# Minibinder recognition of a bacterial steroid delta-isomerase

The target is a bacterial steroid delta-isomerase, with the sequence: MPTHDQMVAAVHGYVNAFANNDPAAVAALFAPDATVEDPIGSPQHKGHDAILAFYTESMKTGAKLTLEGPIRTAGDYAAFAFSVSLAFKDTARIDVIDTFRFNEDGKVVEMRAYFGPNNMQGM

The starting minibinder has the sequence: GKYELPEEIEKAIEKYLEKYGNAYPNTFLTFLRKHIDTVENGTEEELKEILKEYTEDELLAIIAAARDYVDEGQNVEAFKKVIKLAMEVLR

Folding the sequences together gives this model.
């Protein structure tokens, strides 16, 4: 069972990877067979190579994440809210909630990002 | 006020959503990242030439997302132009 502190550290690692424009650091948080569904309701990215490719492309926007409120954990899940700024459009803001599910080694096995068109502003 | 699309475009977007779900906002973000200057400051001919390089599925995603932004009052003139020209390319 991952600890609260391990899960919180992974969330900060995720946020810091975007701040550092480092998609490999994001991919390293994930288990080899993990899935990313971003946004929710879209086709999943499965496995290391697909996840690395997704975050490499995502970071080309210059996305930077700002945590909004506390990181919540329960069992092997974390949930956290954040806003996104985009380098190519300085008025843009996306309001997102992510959930992570962890394995016993503290790696993310499932990531889901909750946002849709009504959560995007300044575009 | 909701921006109305031709019935055939609405049906095509419905088929897109059945296959790809909520993927279209990310497709539009990628399009804007590459082409925001042309979208906002270019001629219709420049923008149409760019749109011709996109697949039918990508154009439908661009239309769906741009319509959502127009409905929210975001970048209305530019995104209506994107919708119009993307539909012309589809025809």
């Amino acid at each position: 069972m991952p600890t609260h502190d391990q899960m919180v550290a992974a969330v900060h690692g995720y946020v810091n990877a975007f701040a550092n424009n480092d998609p490999a650091a994001v991919a390293a948080l994930f288990a080899p067979d993990a899935t990313v569904e971003d946004p929710i309701g879209s086709p999943q990215h499965k496995g290391h190579d697909a996840i690395l490719a997704f975050y490499t492309e995502s970071m080309k926007t210059g996305a930077k994440l700002t945590l909004e409120g506390p990181i919540r954990t329960a069992g092997d899940y974390a949930a956290f809210a954040f806003s996104v700024s985009l380098a190519f459009k300085d008025t843009a803001r996306i309001d997102v909630i992510d959930t992570f599910r962890f394995n016993e080694d503290g790696k993310v096995v499932e990531m889901r990002a909750y946002f849709g068109p009504n959560n995007m502003q300044g575009m | 006020g909701k921006y109305e699309l031709p019935e055939e475009i609405e049906k095509a977007i419905e088929k897109y959503l059945e296959k790809y779900g909520n993927a279209y906002p990310n497709t539009f973000l990628t399009f804007l990242r590459k082409h925001i200057d042309t979208v906002e400051n270019g001629t219709e001919e420049e923008l149409k030439e760019i749109l011709k390089e996109y697949t039918e599925d990508e154009l439908l995603a661009i239309i769906a997302a741009a319509r959502d932004y127009v409905d929210e009052g975001q970048n209305v003139e530019a995104f209506k132009k994107v919708i119009k020209l993307a539909m012309e390319v589809l025809r």

Nothing here is measured: structures are predicted, and binding changes reflect how a model rates each variant's interface.

## Helical positions near target residues F88, P117 and G41

The first design changes R to A at position 33, in the binder's second helix, and is predicted to bind more tightly. The arginine forms a salt bridge with target E57 and lies against K60, T61 and F88. Alanine keeps only the contacts with T61 and F88. A small side chain may fit this surface better than a long polar one, which is costly to immobilize and strip of water. This design becomes the parent sequence, on which further mutations are made.

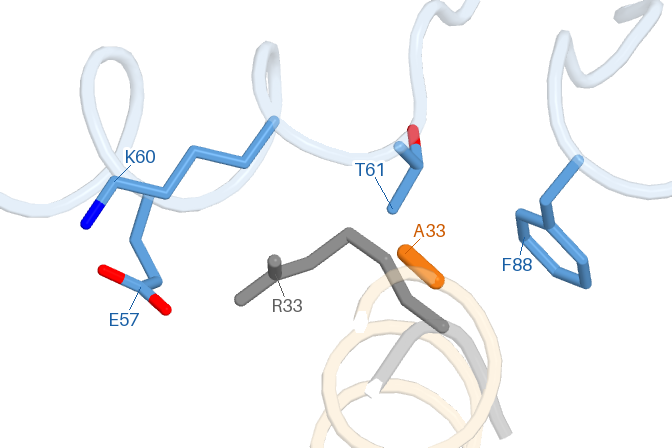
R to A at position 33, with the old side chain in gray, the new one in orange and target residues E57, K60, T61 and F88 in blue. Throughout, dashed lines are the polar contacts of just the one model drawn; the text follows the consensus of the predictions, so the two can differ.

Changing D to T at position 68, in the fourth helix, leaves predicted affinity about the same. Both side chains rest on target P117, so this contact does not appear to need a charge. Binder Y24 and P25 also pick up contacts with that proline, and binder N22 gains a hydrogen bond to the backbone of target F115, without net benefit. The parent sequence keeps D68.

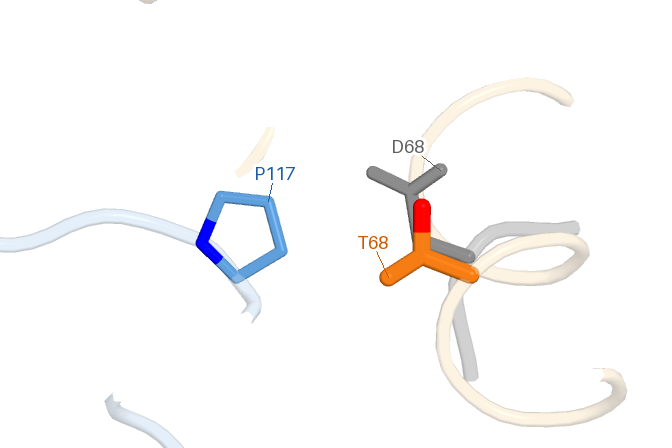
D to T at position 68, beside target P117.

With N to E at position 22, in the second helix, the design is predicted to bind more weakly. Asparagine hydrogen bonds to the backbone of target I40 and touches P39 and G41. Glutamate retains only the interactions with G41, including a hydrogen bond between the main chains. An amide can donate a hydrogen bond and a carboxylate cannot, which may explain the loss. N22 is retained.

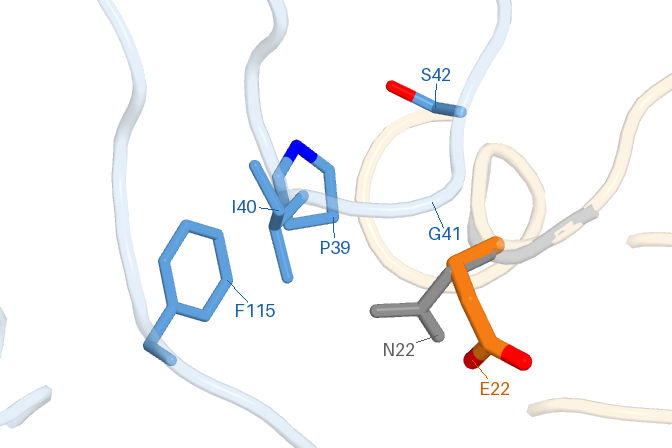
N to E at position 22, with target P39, I40, G41, S42 and F115.

The mutation of Y to F at position 20, in the first helix, makes no appreciable difference to predicted binding. Either ring only grazes target G41, S42 and P43, suggesting that the hydroxyl contributes little there. The parent sequence is unchanged.

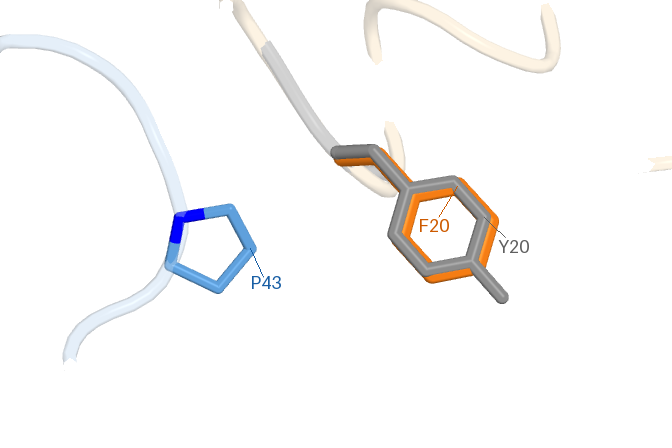
Y to F at position 20, near target P43.

## The target's C-terminal residues and its D38 loop

A design carrying N to W at position 75, in a binder loop, has far lower predicted affinity. Asparagine hydrogen bonds to the backbone of target M123. Tryptophan trades that bond for packing against target K89 and M123, while binder L29 loses its own contact with M123. The added surface seems a poor substitute for a well-placed polar group, and the mutation is dropped.

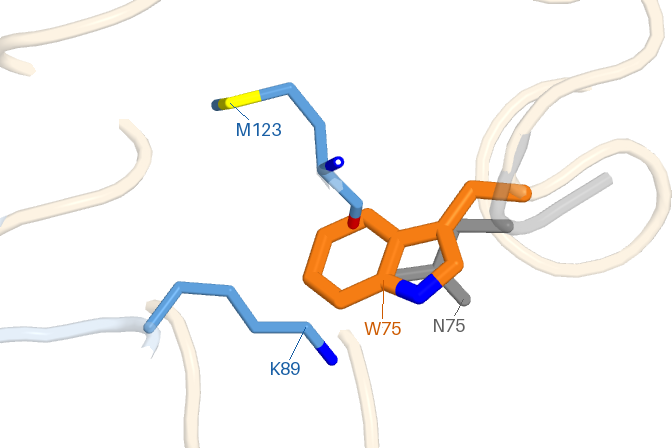
N to W at position 75, with target K89 and M123.

Next door in the same loop, Q to V at position 74 lowers predicted affinity. Glutamine hydrogen bonds to the backbone of target M120, G122 and M123 and lies against Q121, whereas valine merely touches M123. A short hydrocarbon side chain cannot satisfy backbone polar groups, which probably accounts for the difference. Q74 stays.

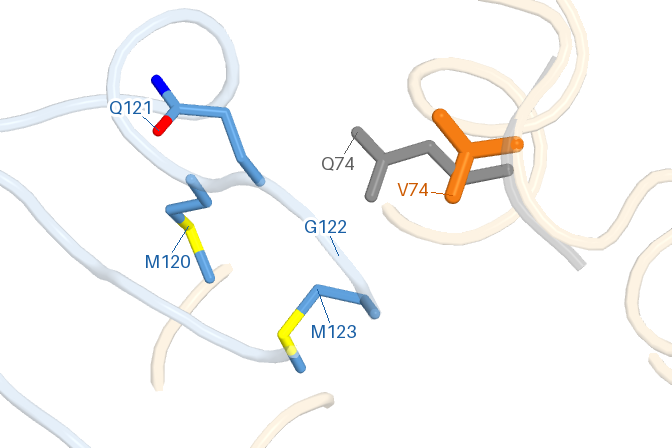
Q to V at position 74, with target M120, Q121, G122 and M123.

Predicted binding holds steady with N to H at position 26, in the second helix. The hydrogen bond from asparagine to the backbone of target D38 disappears, and the imidazole ring instead meets target F54 and S58. One kind of interaction may be offsetting the other. The parent sequence keeps its asparagine.

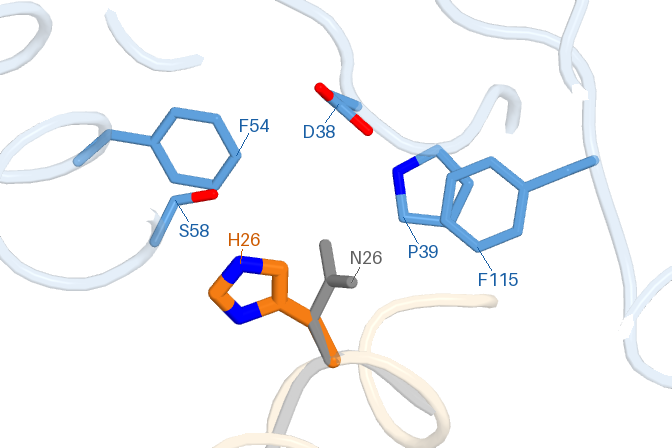
N to H at position 26, among target D38, P39, F54, S58 and F115.

In the fifth helix, F to Y at position 79 yields much the same predicted affinity. Both rings sit against target M123, and the tyrosine hydroxyl adds a hydrogen bond to its backbone. Such a bond can gain about as much as it costs to pull the partners from water, a possible reason for the even result. The mutation is not carried forward.

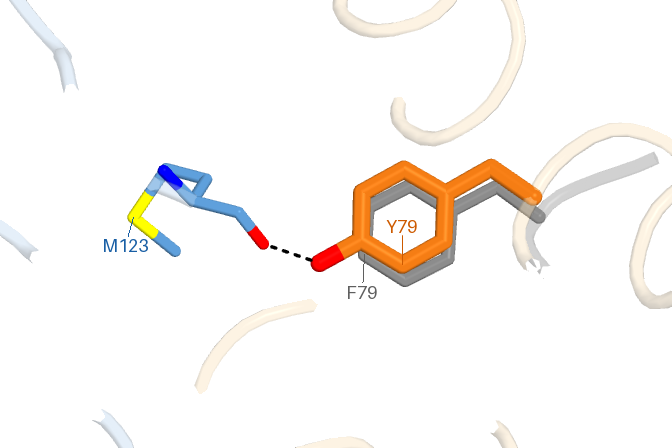
F to Y at position 79, beside target M123.

## Target K89 and the binder's loops

The design with E to L at position 40, in the second helix, is predicted to bind far more weakly. Glutamate forms a salt bridge with target K89, while leucine hardly reaches that residue. The likely problem is that a charge pair is removed with almost no packing in return. E40 remains.

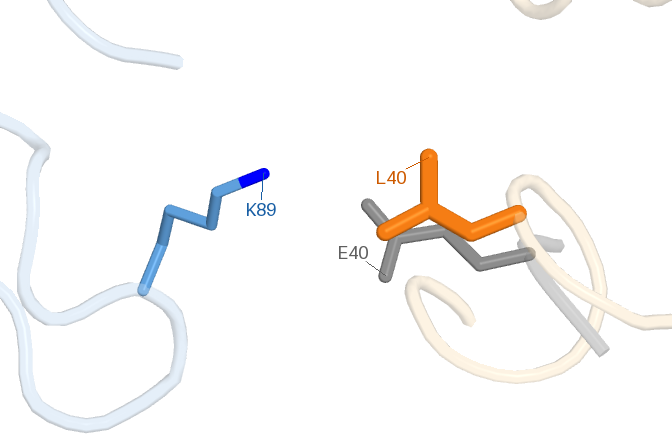
E to L at position 40, with target K89.

Back in the loop, N to Y at position 75 causes a large fall in predicted affinity. Tyrosine touches target M123 but lacks asparagine's hydrogen bond to its backbone. Neighboring binder Q74 also loses its hydrogen bond to target M123 and its contact with Q121. Together with the tryptophan design, this suggests that the site suits a compact polar residue better than a bulky ring. The parent sequence keeps N75.

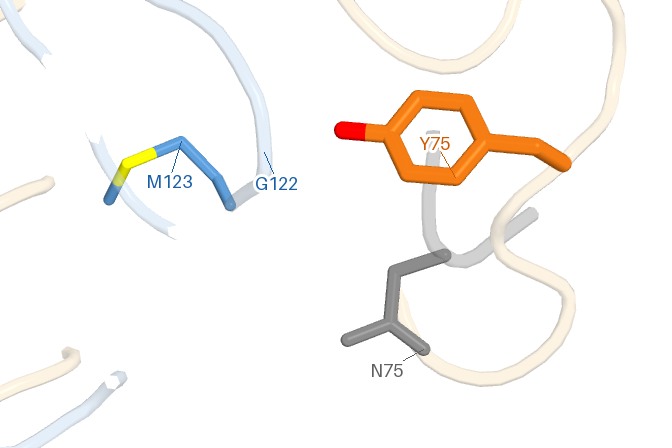
N to Y at position 75, with target G122 and M123 and the old binder laid onto the new pose.

Mutating G to Q at position 21, in the turn between the first two helices, gives much weaker predicted binding. Glycine only brushes target G41. Glutamine makes fuller contact with it, and binder Q74 gains packing against target M123, so the contacts do not explain the drop. The turn may require a backbone conformation that glycine adopts more easily than other residues. G21 is kept.

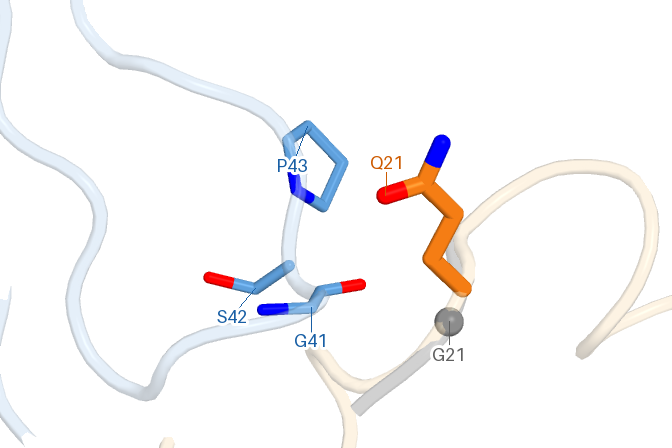
G to Q at position 21, near target G41, S42 and P43.

For Q to Y at position 74, predicted affinity is lower. The ring lies against target Q121 and G122 but makes none of glutamine's hydrogen bonds. Binder N75 also loses its bond to target M123, and binder D68 leaves target P117. Gains elsewhere, from binder N22 to the backbone of target F115 and from binder Y24 to target P117, do not compensate. As with valine, packing appears unable to replace the amide's bonding, and the mutation is set aside.

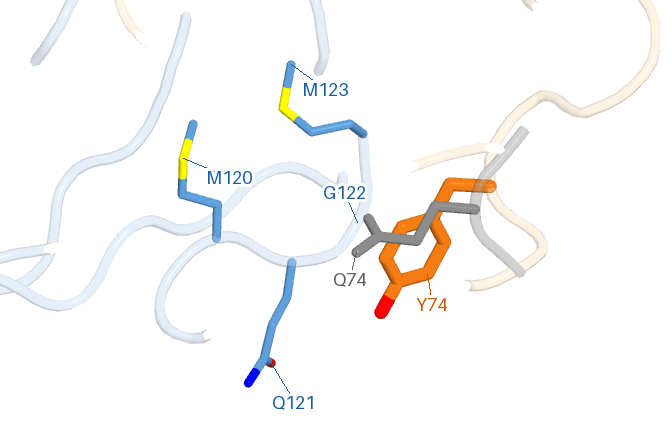
Q to Y at position 74, with target M120, Q121, G122 and M123.

## The target's F88 region and the periphery

The mutation of I to L at position 36, in the second helix, is neutral for predicted binding. Both isomers lean on target F88, and leucine also reaches K89. The aromatic ring seems to accept either shape of aliphatic partner. The parent sequence retains I36.

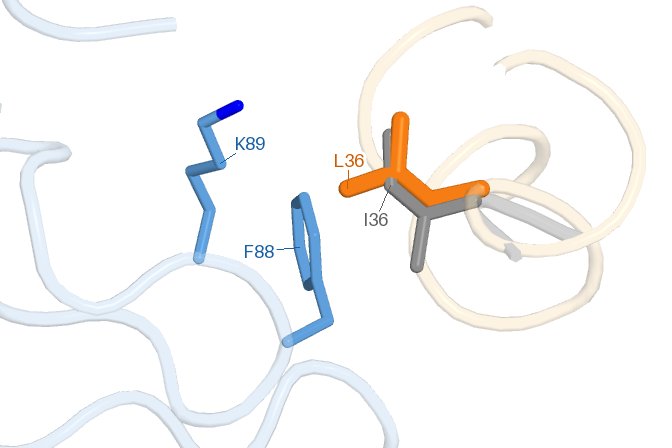
I to L at position 36, with target F88 and K89.

A turn away along that helix, A to Q at position 33 gives a design predicted to bind more weakly. Glutamine keeps alanine's contacts with target T61 and F88 and adds K60. Both glutamine and arginine thus touch more of the target than alanine and fare worse, supporting the inference that long polar side chains fit poorly here. A33 stays.

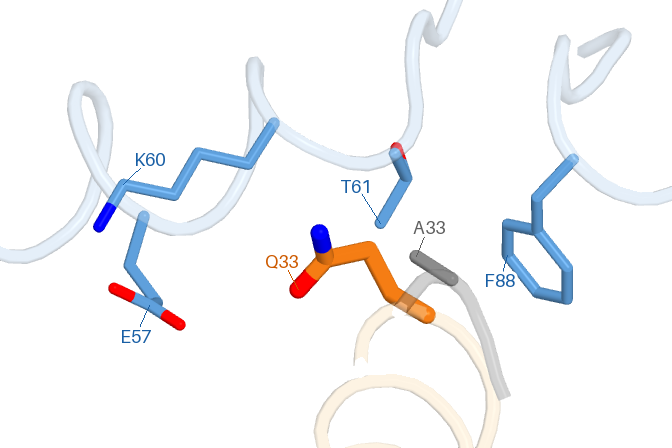
A to Q at position 33, with target E57, K60, T61 and F88.

With A to L at position 12, in the first helix, predicted affinity is essentially unchanged. Neither residue makes a consistent contact with the target, so the extra hydrophobic surface presumably has nothing to offer the interface. The mutation is not kept.

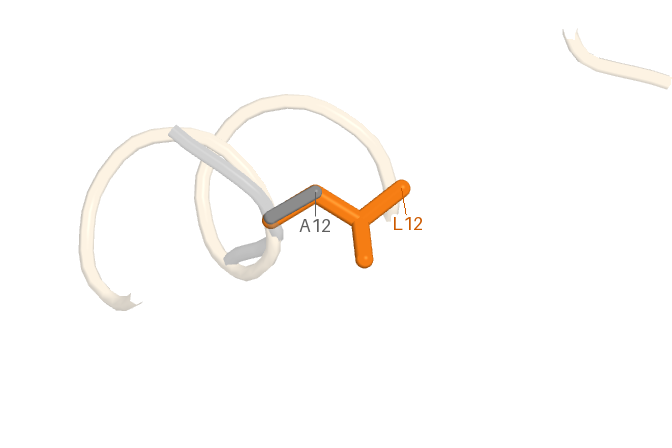
A to L at position 12, with no target residue close enough to be drawn.

A design with E to H at position 72, in the fourth helix, is predicted to bind about as tightly as the parent sequence. Glutamate skims target P117, N118 and M120, whereas histidine hydrogen bonds to N118. Binder N75 gains packing against target M123, but binder L29 loses contact with target M120 and M123. These shifts may cancel, and E72 is retained.

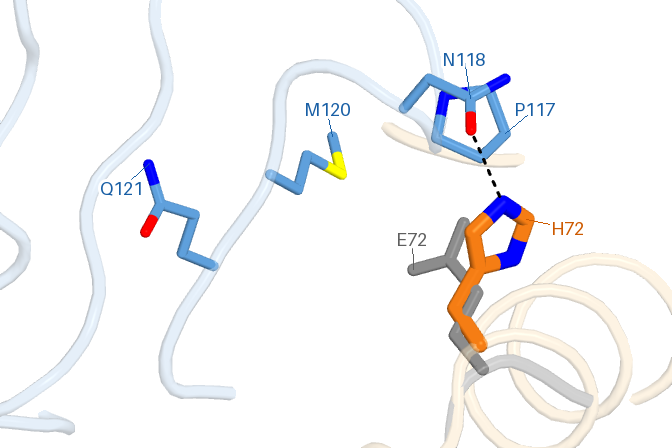
E to H at position 72, with target P117, N118, M120 and Q121.

Changing E to D at position 40 weakens predicted binding. The salt bridge with target K89 survives, so no lost contact accounts for the result. Aspartate is one methylene shorter and may meet the lysine with poorer geometry. The penalty is smaller than for leucine, suggesting that both charge and reach matter. The parent sequence keeps E40.

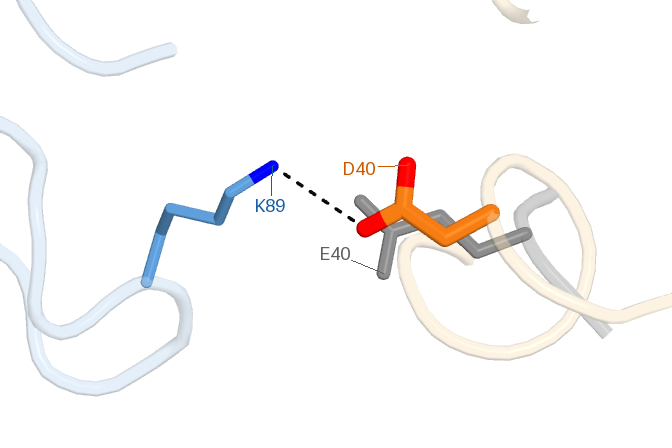
E to D at position 40, with target K89.

## The target segment from F115 to M123

With P to L at position 25, early in the second helix, predicted affinity is higher. Proline makes only glancing contact with target M120. Leucine extends onto target G116 and P117, although binder N22 loses contact with target P39. The gain plausibly comes from covering surface that the compact proline ring does not hold steadily. This design becomes the parent sequence.

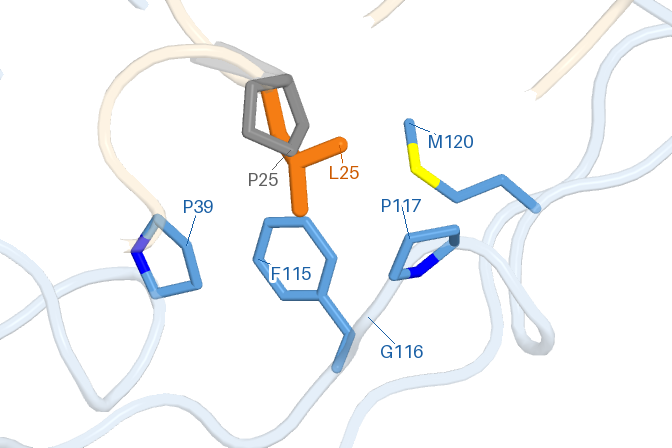
P to L at position 25, with target P39, F115, G116, P117 and M120.

In the fourth helix, Y to L at position 69 gives a design predicted to bind more tightly. Both residues lie against target M120 and M123, and binder Q74 now also packs against target M123. The contact partners say little about the cause, but the smaller, nonpolar leucine may nest better against the flexible methionines and let the nearby binder loop settle. The mutation is carried forward.

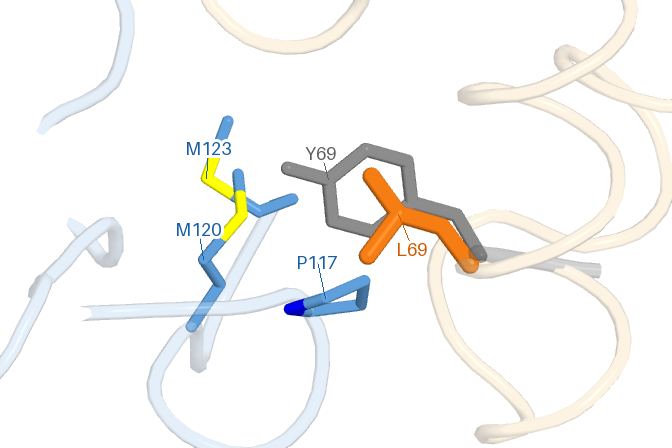
Y to L at position 69, with target P117, M120 and M123.

## The interface as a whole

The best design combines R to A at position 33, P to L at position 25 and Y to L at position 69. It is predicted to bind far more tightly than the starting minibinder, and its interface is modelled with confidence.

Its sequence is: GKYELPEEIEKAIEKYLEKYGNAYLNTFLTFLAKHIDTVENGTEEELKEILKEYTEDELLAIIAAARDLVDEGQNVEAFKKVIKLAMEVLR

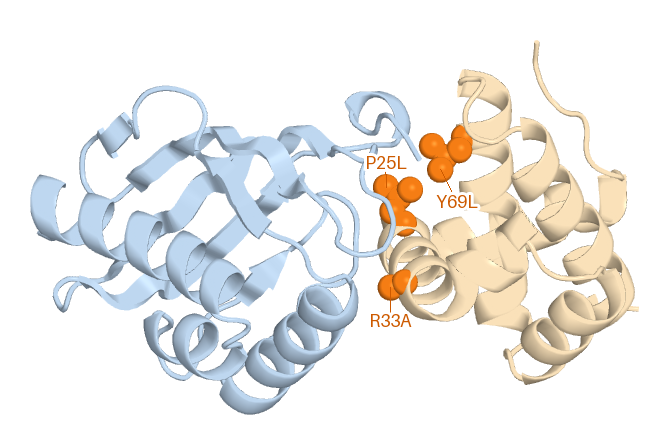
The whole final complex, with the target in pale blue, the binder in pale orange and the side chains that differ from the start as orange spheres.

The predictions favor nonpolar side chains of suitable size on two target surfaces. Around target F88, binder L32, A33 and I36 supply the packing, with alanine preferred at position 33 and leucine equally acceptable at 36. On the other surface, binder L25 covers target F115 to P117, binder L29 meets target I94 and M120, and binder L69 lies against target M120 and M123. Either phenylalanine or tyrosine serves at binder position 79, against target M123.

The favored polar contacts are more exacting. The amides of binder N22, Q74 and N75 suit the backbone of the target's loops, and glutamate at binder position 40 is the best of the tested partners for target K89. Glycine is preferred to glutamine in the turn at binder position 21. Binder positions 12, 20, 26, 68 and 72 each tolerate the one substitution tried, without gaining from it.

The predictions argue against long polar side chains at binder position 33, glutamate at 22, valine or tyrosine at 74, large rings at 75, and shortening or removing the acid at 40. An extra contact or hydrogen bond is not enough by itself: predicted affinity is highest when nonpolar side chains fit the target's surface while the key backbone hydrogen bonds and the salt bridge to target K89 stay intact.